An arginine reaches out from a helix of the target, with glutamates and a second arginine on the neighboring turn. It marks a highly charged, mostly helical site on a DUF2795 domain-containing protein from Actinomycetota. The binder is an antibody Fv. Every structure and outcome here is computed rather than measured, so each statement about binding is a prediction.

Target sequence: MALKVEELRDEYMDRLLDRITEVRYPSKELLDRAENLAYTPEQAERLVRYLIATVENARYPSHQLMDRVERILFGIPGR

Starting binder: VH: DVKLVESGGGLVKPGGSLKLSCAASGFTFDDPFMSWVRQTPEKRLEWVAIIYYGSGSKYYSDSVKGRFTISRDNAKNTLYLQMSSLKSEDTAMYYCTRGNGRGPALHIFGYWGQGTSVTVSS VL: DIQMTQSPASLSASVGETVTITCRASGNIYRWLAWYQQKQGKSPQLLVYNAKRLEDGVPSRFSGSGSGTQYSLKINSLQPEDFGSYYCQHGYLSSVTFGGGTKLEIK

Modelled complex:
Amino acid sequence: MALKVEELRDEYMDRLLDRITEVRYPSKELLDRAENLAYTPEQAERLVRYLIATVENARYPSHQLMDRVERILFGIPGR
Amino acid sequence: DVKLVESGGGLVKPGGSLKLSCAASGFTFDDPFMSWVRQTPEKRLEWVAIIYYGSGSKYYSDSVKGRFTISRDNAKNTLYLQMSSLKSEDTAMYYCTRGNGRGPALHIFGYWGQGTSVTVSS
Amino acid sequence: DIQMTQSPASLSASVGETVTITCRASGNIYRWLAWYQQKQGKSPQLLVYNAKRLEDGVPSRFSGSGSGTQYSLKINSLQPEDFGSYYCQHGYLSSVTFGGGTKLEIK
């Protein structure tokens, strides 16, 4: 049975989002891919909820991380 | 090797106090969080408290909020749980836990000590 | 807060059988679910994180699955060392919740 492209996209996104939670310091490239490729509200929610928890528990959260959270949450269209 | 060793448990009367300790070794004491989890006589697992290394933030379950204080001493690689106003419902085996070495934001308990027993009884 | 409903509470099975334990969450937990094994007299040990990722050293006969609110742990071809109790768990920020547990006994 052949997988549809839609199913392959979901599998890839699951692996990508899991990978982000599996490393102490996910790379900018990994986070950029997740942010740019998330195409369902649930995928975007998984990413941003994880990033919010990371920001809240960091001693010195980076500007890049906070900017990313804000970009996802507020949709920055017309901002 | 990661090693977590709890101590300080015992028998105490209702209203009493105890301080639990957890000596940690075999890893850098900068893991994102450490936690206390207890197991009741009915074998239910109940989260008690979490402390984050980075921010120093502390979180408590509603059942212990206001009565218990989690703290850590990084120089001694030791986690503490100060328990006050103890109730019979606090009777449990108390486990020291930490994350599994992965990202900081999810509460996944990768390492557990052997536990220290607390009995609150008149 | 998220409530976790785990079933069954107890289960009897023979060596070589395959068993499935389930957890249902009261709301979407985004696959942030862990499974723990506790052998009698021992502390819990992490088996699965993020619903389907095996912790290092866990045999491949264990597998986790699920999404949204429904999750399962499957143990293929049970071995004598697999008997004990199993717990699911979800955690996010200040909310940490365990399932009620499943005692897996030898038939």

H: and L: mark the binder's heavy and light chains, each numbered sequentially, and residues without a prefix belong to the target. In the starting model, L:Y30, L:W32 and L:Y92 surround that arginine, R49. CDR-L2 faces D14 and D18, CDR-H3 lies across T21 and Y50, and CDR-H2 meets N57. Each trial mutates the incumbent, the best design so far.

Problem 1. In CDR-H2, H:S55 packs against N57 and H:Y59 grazes E56 and N57. In CDR-H3, H:A105 rests on Y50 and A53. What does H:S55N + H:Y59R + H:A105Y do?

Solution. Predicted binding is far weaker, and no reliable pose emerges. Tyrosine may not fit where alanine sat, though any of the mutations could be responsible.

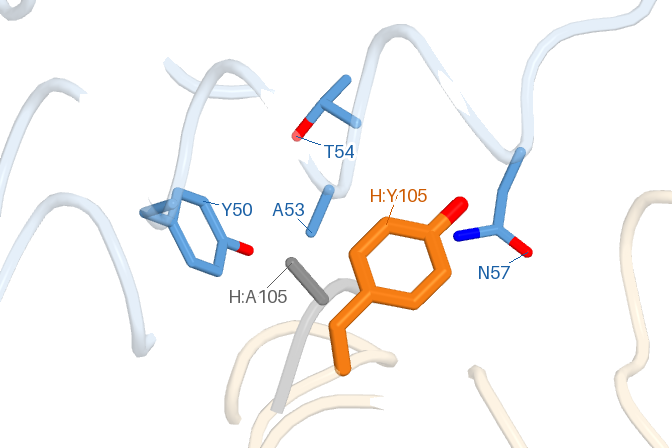
H:A105Y near Y50, A53, T54 and N57, with the old side chain gray, the new one orange and target residues blue. The close-ups each come from a single predicted structure, whose polar contacts are dashed; the text follows the consensus of the predictions, so the two can differ.

Problem 2. L:N28 in CDR-L1 brushes E42, while L:N50 in CDR-L2 packs against D18 and hydrogen-bonds to T21. How does L:N28W + L:N50L fare?

Solution. It comes out far behind in the prediction. With no trustworthy pose, the contacts cannot explain why.

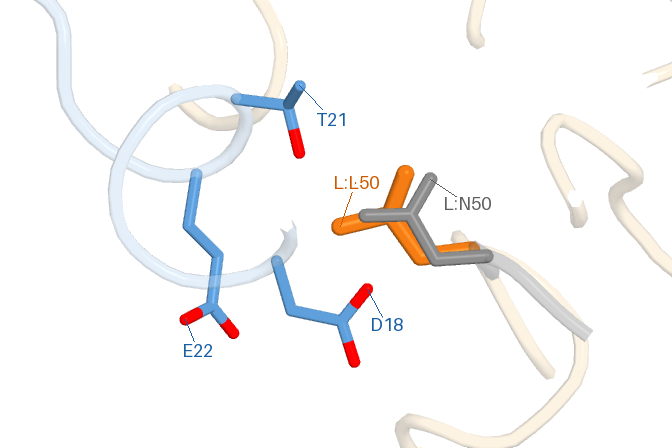
L:N50L beside D18, T21 and E22.

Problem 3. H:D31 in CDR-H1 hardly reaches R24, and L:N50 still meets D18 and T21. What about H:D31E + L:N50Y?

Solution. The pair is computed to be strongly unfavorable, and the pose is uncertain. An aromatic ring may crowd the helix at T21, but its effect is not isolated.

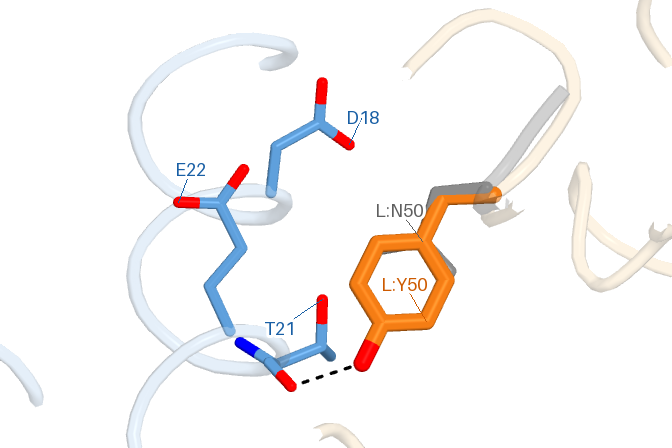
L:N50Y beside D18, T21 and E22.

Problem 4. The backbone of H:G54 hydrogen-bonds to R59, and H:P104 skims R24, Y50 and T54. What follows from H:G54L + H:P104E?

Solution. Predicted affinity decreases sharply, with no dependable pose. Glycine and proline both shape backbones, so replacing them might distort CDR-H2 or CDR-H3.

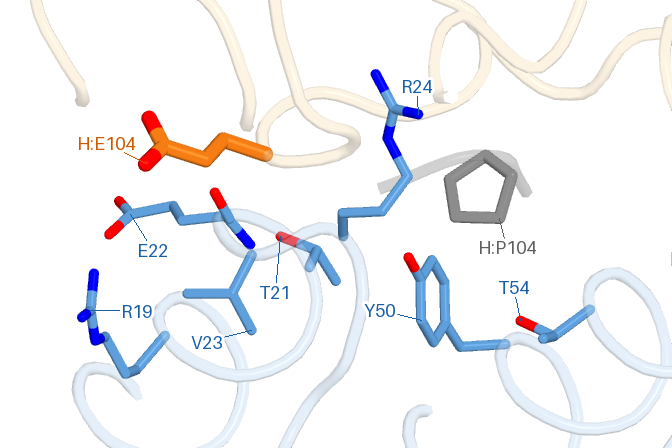
H:P104E, laid onto the earlier design's pose, near T21, R24, Y50 and T54.

Problem 5. H:G103 makes a backbone-to-backbone hydrogen bond with T21, and L:W32 lies against R46, R49 and Y50. How does H:G103S + L:W32E compare?

Solution. It outperforms the incumbent in silico, and both mutations are carried forward. H:S103 packs against T21 and Y50, and L:E32 forms a salt bridge with R49. CDR-H2 gains contacts with E56, while L:Y30 loses its hydrogen bond to R49. A carboxylate plausibly suits this arginine-rich patch, although the serine may share the credit.

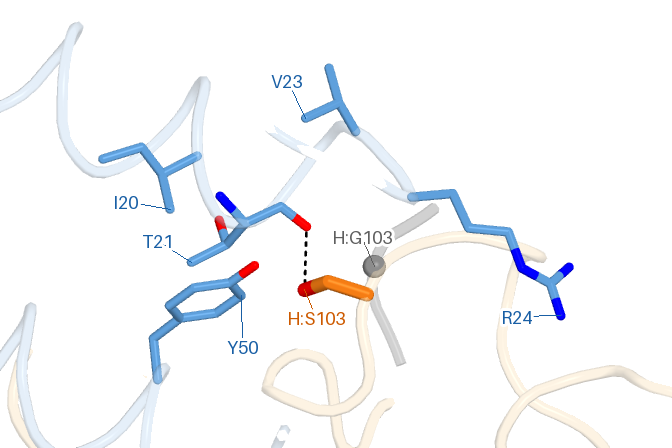
H:G103S near T21, V23, R24 and Y50.

Problem 6. H:Y52 now packs against E56 and N57, H:S57 grazes E56, and L:N28 hydrogen-bonds to E42. What does H:Y52F + H:S57Q + L:N28W change?

Solution. Predicted binding is about the same, so the incumbent stays. H:F52 keeps the N57 contact, H:Q57 remains marginal, and L:W28 packs against E42. Packing may be a fair substitute for the hydrogen bond there.

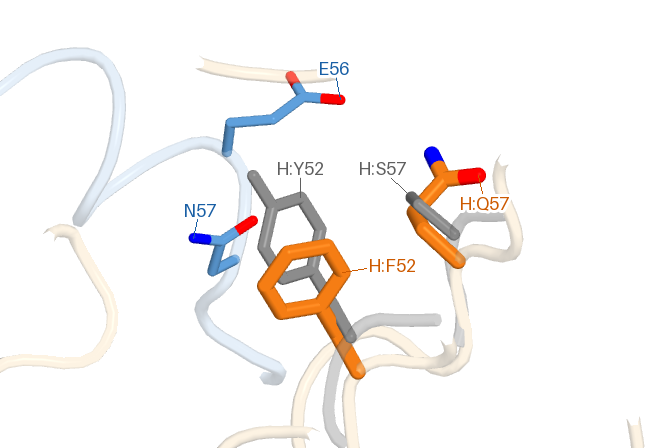
H:Y52F and H:S57Q beside E56 and N57.

Problem 7. H:S55 hydrogen-bonds to the backbone of E56, and L:N28 to E42. How does H:S55W + L:N28D fare?

Solution. It underperforms in silico. H:W55 only brushes R59, L:D28 has no lasting contact, and packing against E56 and E42 is lost nearby. E42 probably repels the aspartate, and tryptophan may be too bulky for the CDR-H2 turn.

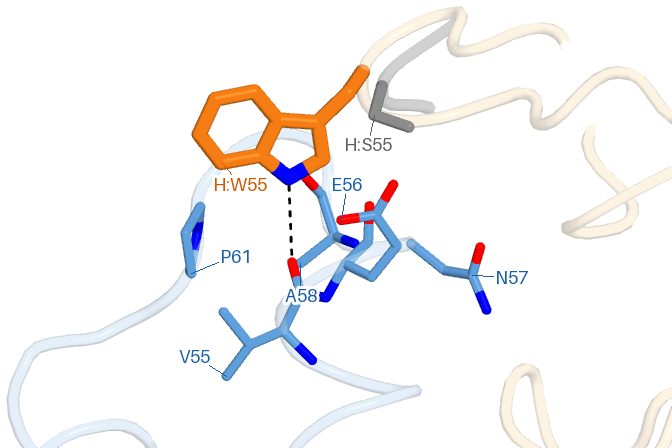
H:S55W near E56, N57 and A58.

Problem 8. H:D30 holds R24 through a salt bridge and a backbone hydrogen bond, and L:E32 pairs with R49. What happens with H:D30N + L:E32D?

Solution. Predicted affinity is essentially unchanged, and neither mutation is kept. L:D32 preserves the salt bridge, suggesting that either acid can serve. H:N30 nearly lets go of R24, but H:P32 now packs against it, perhaps compensating.

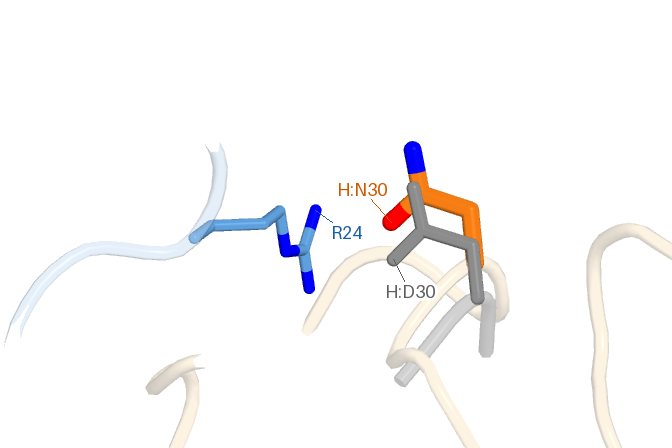
H:D30N beside R24.

Problem 9. H:P104 rests on T54 and N57, and L:R53 forms a salt bridge with D18. L:Y92 in CDR-L3 packs against R49 and hydrogen-bonds to its backbone. What about H:P104Y + L:R53K + L:Y92G?

Solution. The set is computed to be highly unfavorable, with no credible pose. Glycine cannot replace the tyrosine's side-chain contacts, but the other mutations may also contribute.

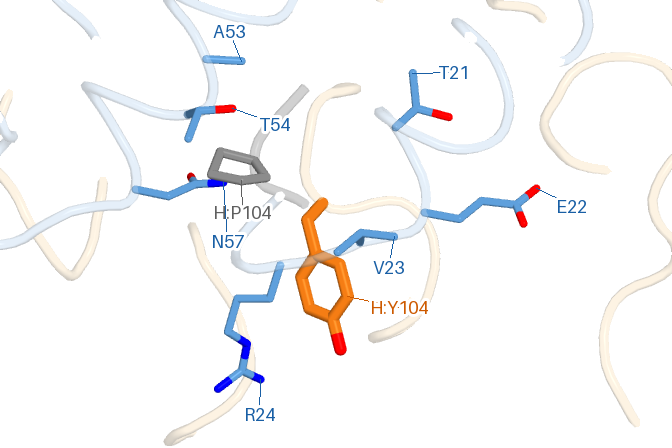
H:P104Y near R24, A53, T54 and N57.

Problem 10. H:P104 touches T54 and N57, while L:K52 in CDR-L2 forms salt bridges with E11 and D14. How does H:P104N + L:K52Y compare?

Solution. Predicted binding is weaker. H:N104 hydrogen-bonds to N57 and the R24 backbone, and L:Y52 to R15 and D18. These bonds apparently do not repay the lost salt bridges and proline packing.

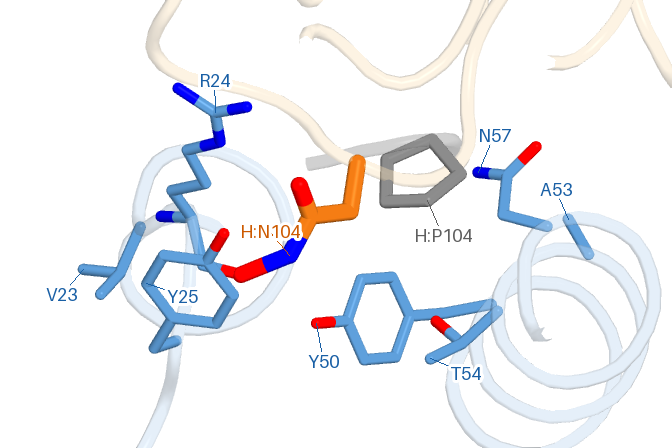
H:P104N near R24, Y25, T54 and N57.

Problem 11. H:D31 lightly touches R24, and H:S103 sits against T21 and Y50. What does H:D31S + H:S103F do?

Solution. It comes out behind in the prediction. H:S31 stays peripheral, H:F103 keeps T21 but loses Y50, and H:L106 slips off T21. The ring may push CDR-H3 out of place.

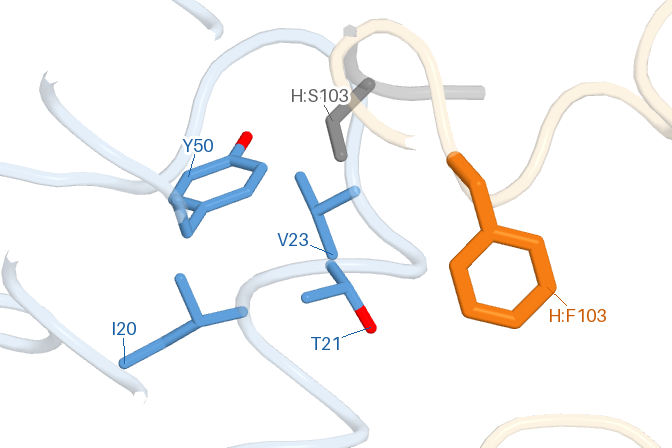
H:S103F near I20, T21, V23 and Y50.

Problem 12. H:S55 bonds to the E56 backbone, and L:K52 pairs with E11 and D14. What follows from H:S55K + L:K52R?

Solution. Predicted affinity decreases. H:K55 gains a salt bridge with E56, and L:R52 pairs with D14 and D18 but approaches the like-charged R15. CDR-H3 loses packing against T21, E22 and N57, which may outweigh the new charge pairs.

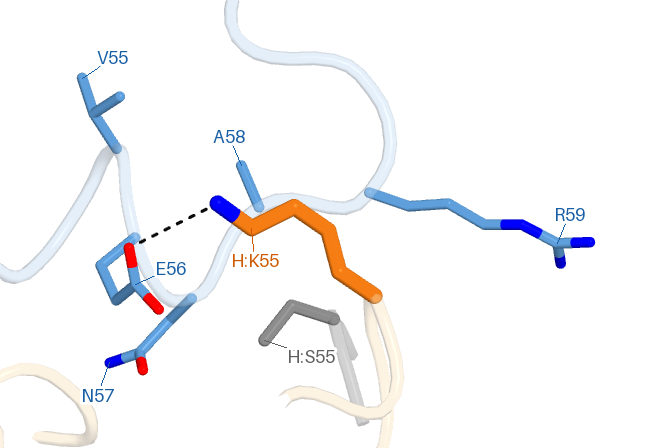
H:S55K near E56, N57 and R59.

Problem 13. With H:P104 still on T54 and N57, and L:K52 on E11 and D14, how does H:P104F + L:K52Y fare?

Solution. The pair is computed to be unfavorable. H:F104 shifts to E22 and R24 and makes a backbone hydrogen bond with T21, while H:R102 and H:L106 lose their packing. L:Y52 merely rests on D18. Trial 10 also contains L:K52Y, so the missing charge could explain both results, as could the missing proline.

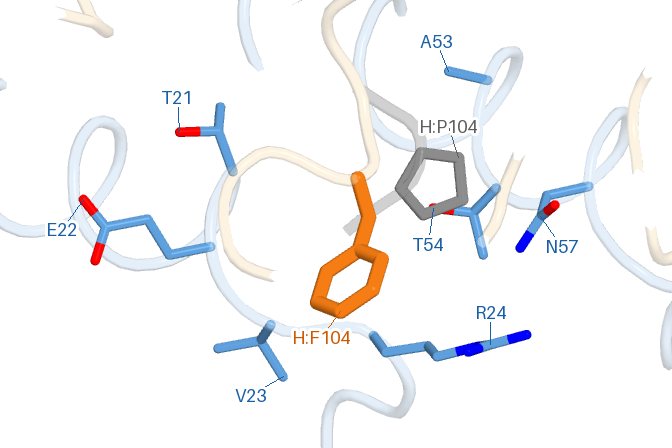
H:P104F near T21, E22, R24 and T54.

Problem 14. In CDR-H2, H:Y53 grazes N57, and H:Y59 packs against and hydrogen-bonds to E56. What does H:Y53F + H:Y59W change?

Solution. It comes out about level in the prediction, and the incumbent stays. Both new rings make only glancing contact, which suggests that the hydrogen bond to E56 is dispensable.

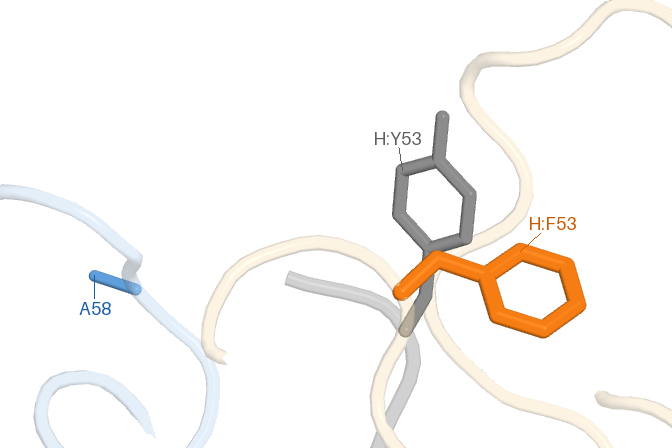
H:Y53F near A58.

Problem 15. H:D31 brushes R24, H:S103 meets T21 and Y50, and H:A105 rests on Y50. What about H:D31S + H:S103I + H:A105P?

Solution. It underperforms by a wide margin in silico. H:S31 has no stable contact, H:I103 trades packing for a backbone hydrogen bond with T21, and H:P105 stays on Y50. H:P104 loses its packing on N57, and L:Y30 its bond to E45. A branched residue and consecutive prolines may strain CDR-H3.

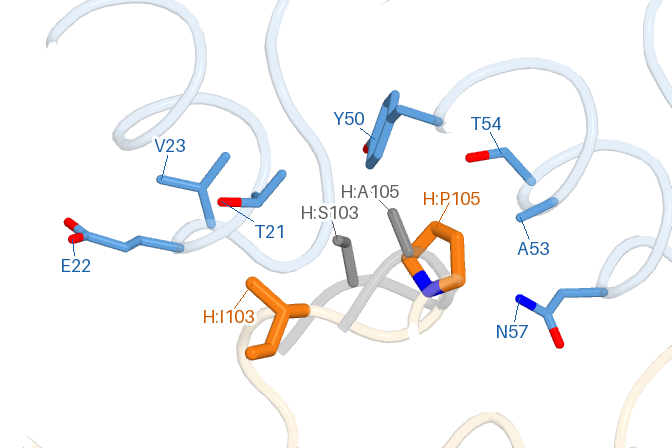
H:S103I and H:A105P near T21, Y50 and A53.

Problem 16. H:Y59 hydrogen-bonds to E56, and L:N50 to T21. How does H:Y59T + L:N50S compare?

Solution. Predicted binding is weaker. Both shorter side chains scarcely reach their partners, and hydrogen bonds from L:N28 to E42 and L:Y49 to E22 disappear. The smaller residues probably leave gaps.

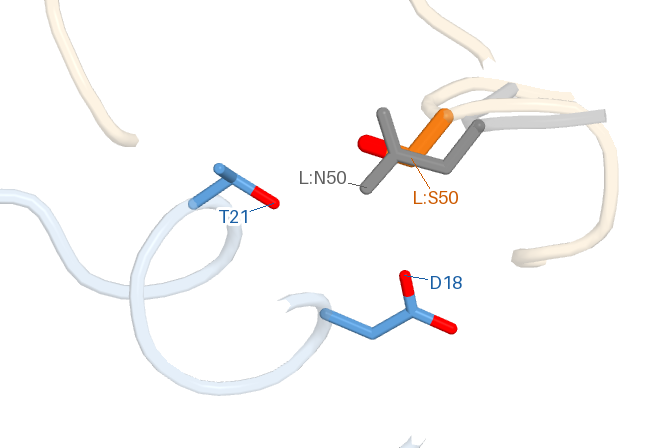
L:N50S beside D18 and T21.

Problem 17. H:H107 in CDR-H3 just reaches A53, and L:N50 hydrogen-bonds to T21. What does H:H107Y + L:N50L do?

Solution. Predicted affinity increases, and this design becomes the incumbent. H:Y107 packs against A53, and L:L50 against D18 and T21. Leucine may fill a space that serine underfills and tyrosine crowds. It also appeared in trial 2, so its value seems to depend on the accompanying residues.

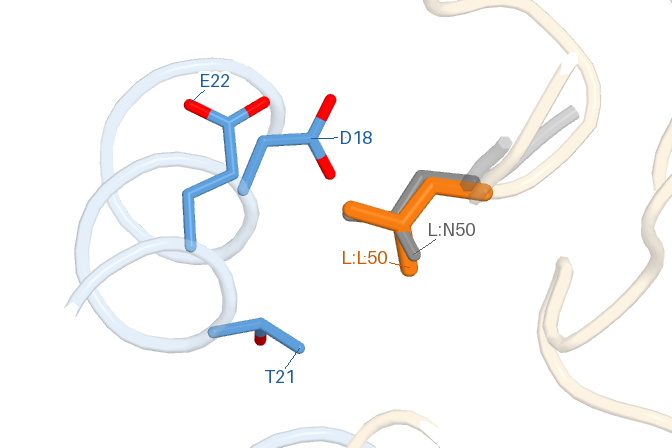
L:N50L beside D18, T21 and E22.

Problem 18. H:Y52 rests on N57, H:S55 now bonds backbone-to-backbone with N57 and packs against A58, and L:N28 hydrogen-bonds to E42. How does H:Y52F + H:S55G + L:N28W fare?

Solution. It comes out ahead in the prediction, and all three mutations are kept. H:F52 stays on N57, L:W28 packs against E42, and H:G55 makes no persistent contact. H:S57 gains a hydrogen bond to the E56 backbone, H:P104 packs against T54 and L:Y92 against A53, while H:Y107 leaves A53. Glycine may let the turn settle. Trial 6 shared the other two mutations without a gain, but it included H:S57Q and had a different incumbent, so the glycine is not isolated.

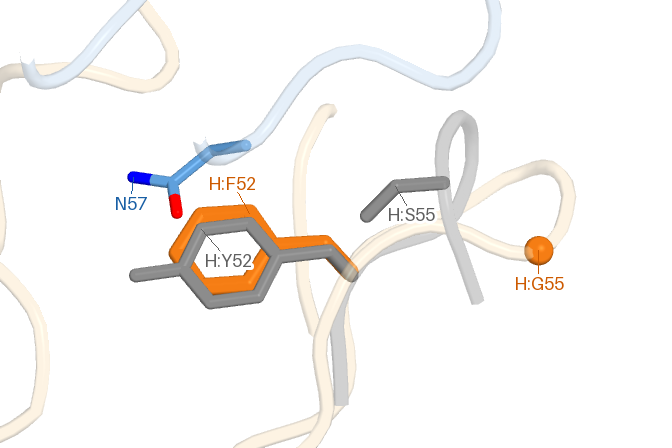
H:S55G and H:Y52F near N57, with the old binder laid onto the new pose.

The design from trial 18 is the best overall. It carries H:Y52F + H:S55G + H:G103S + H:H107Y + L:N28W + L:W32E + L:N50L. Its modeled interface is confident, and its predicted binding is far stronger than that of the starting design.

Final binder: VH: DVKLVESGGGLVKPGGSLKLSCAASGFTFDDPFMSWVRQTPEKRLEWVAIIFYGGGSKYYSDSVKGRFTISRDNAKNTLYLQMSSLKSEDTAMYYCTRGNGRSPALYIFGYWGQGTSVTVSS VL: DIQMTQSPASLSASVGETVTITCRASGWIYRELAWYQQKQGKSPQLLVYLAKRLEDGVPSRFSGSGSGTQYSLKINSLQPEDFGSYYCQHGYLSSVTFGGGTKLEIK

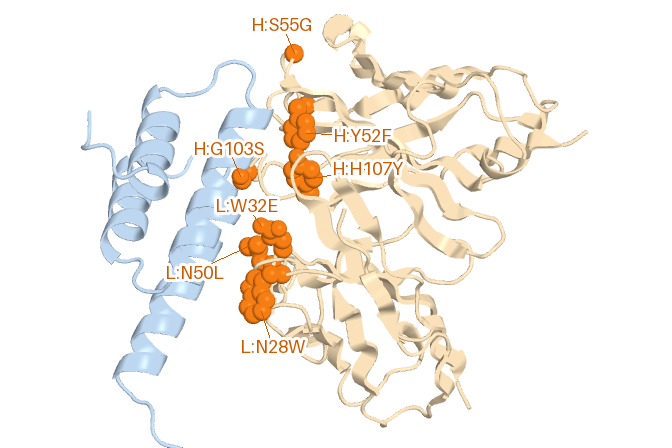
The whole final complex, with the target pale blue, the binder pale orange and side chains that differ from the start as orange spheres.

Because mutations always came in groups, the preferences of this target are inferences. Around R49, the predictions favor an acid at L:32 flanked by tyrosines at L:30 and L:92, with tryptophan at L:28 covering E42. At D14 and D18 they favor keeping the positive charges of L:R31, L:K52 and L:R53, with a medium-sized hydrophobe at L:50 against T21. Across T21, Y50, A53 and T54 they favor a compact CDR-H3 stretch of H:S103, H:P104 and H:A105, followed by H:L106. Near N57 they favor an aromatic ring at H:52, glycine at H:55, and H:Y107, which hydrogen-bonds to N57 in the final model.

The predictions argue against bulky side chains at H:55 or H:103 to H:105, against replacing H:P104 or L:K52, and against an acid facing E42. They also give little reward for a new salt bridge or hydrogen bond that comes at the cost of CDR-H3 packing.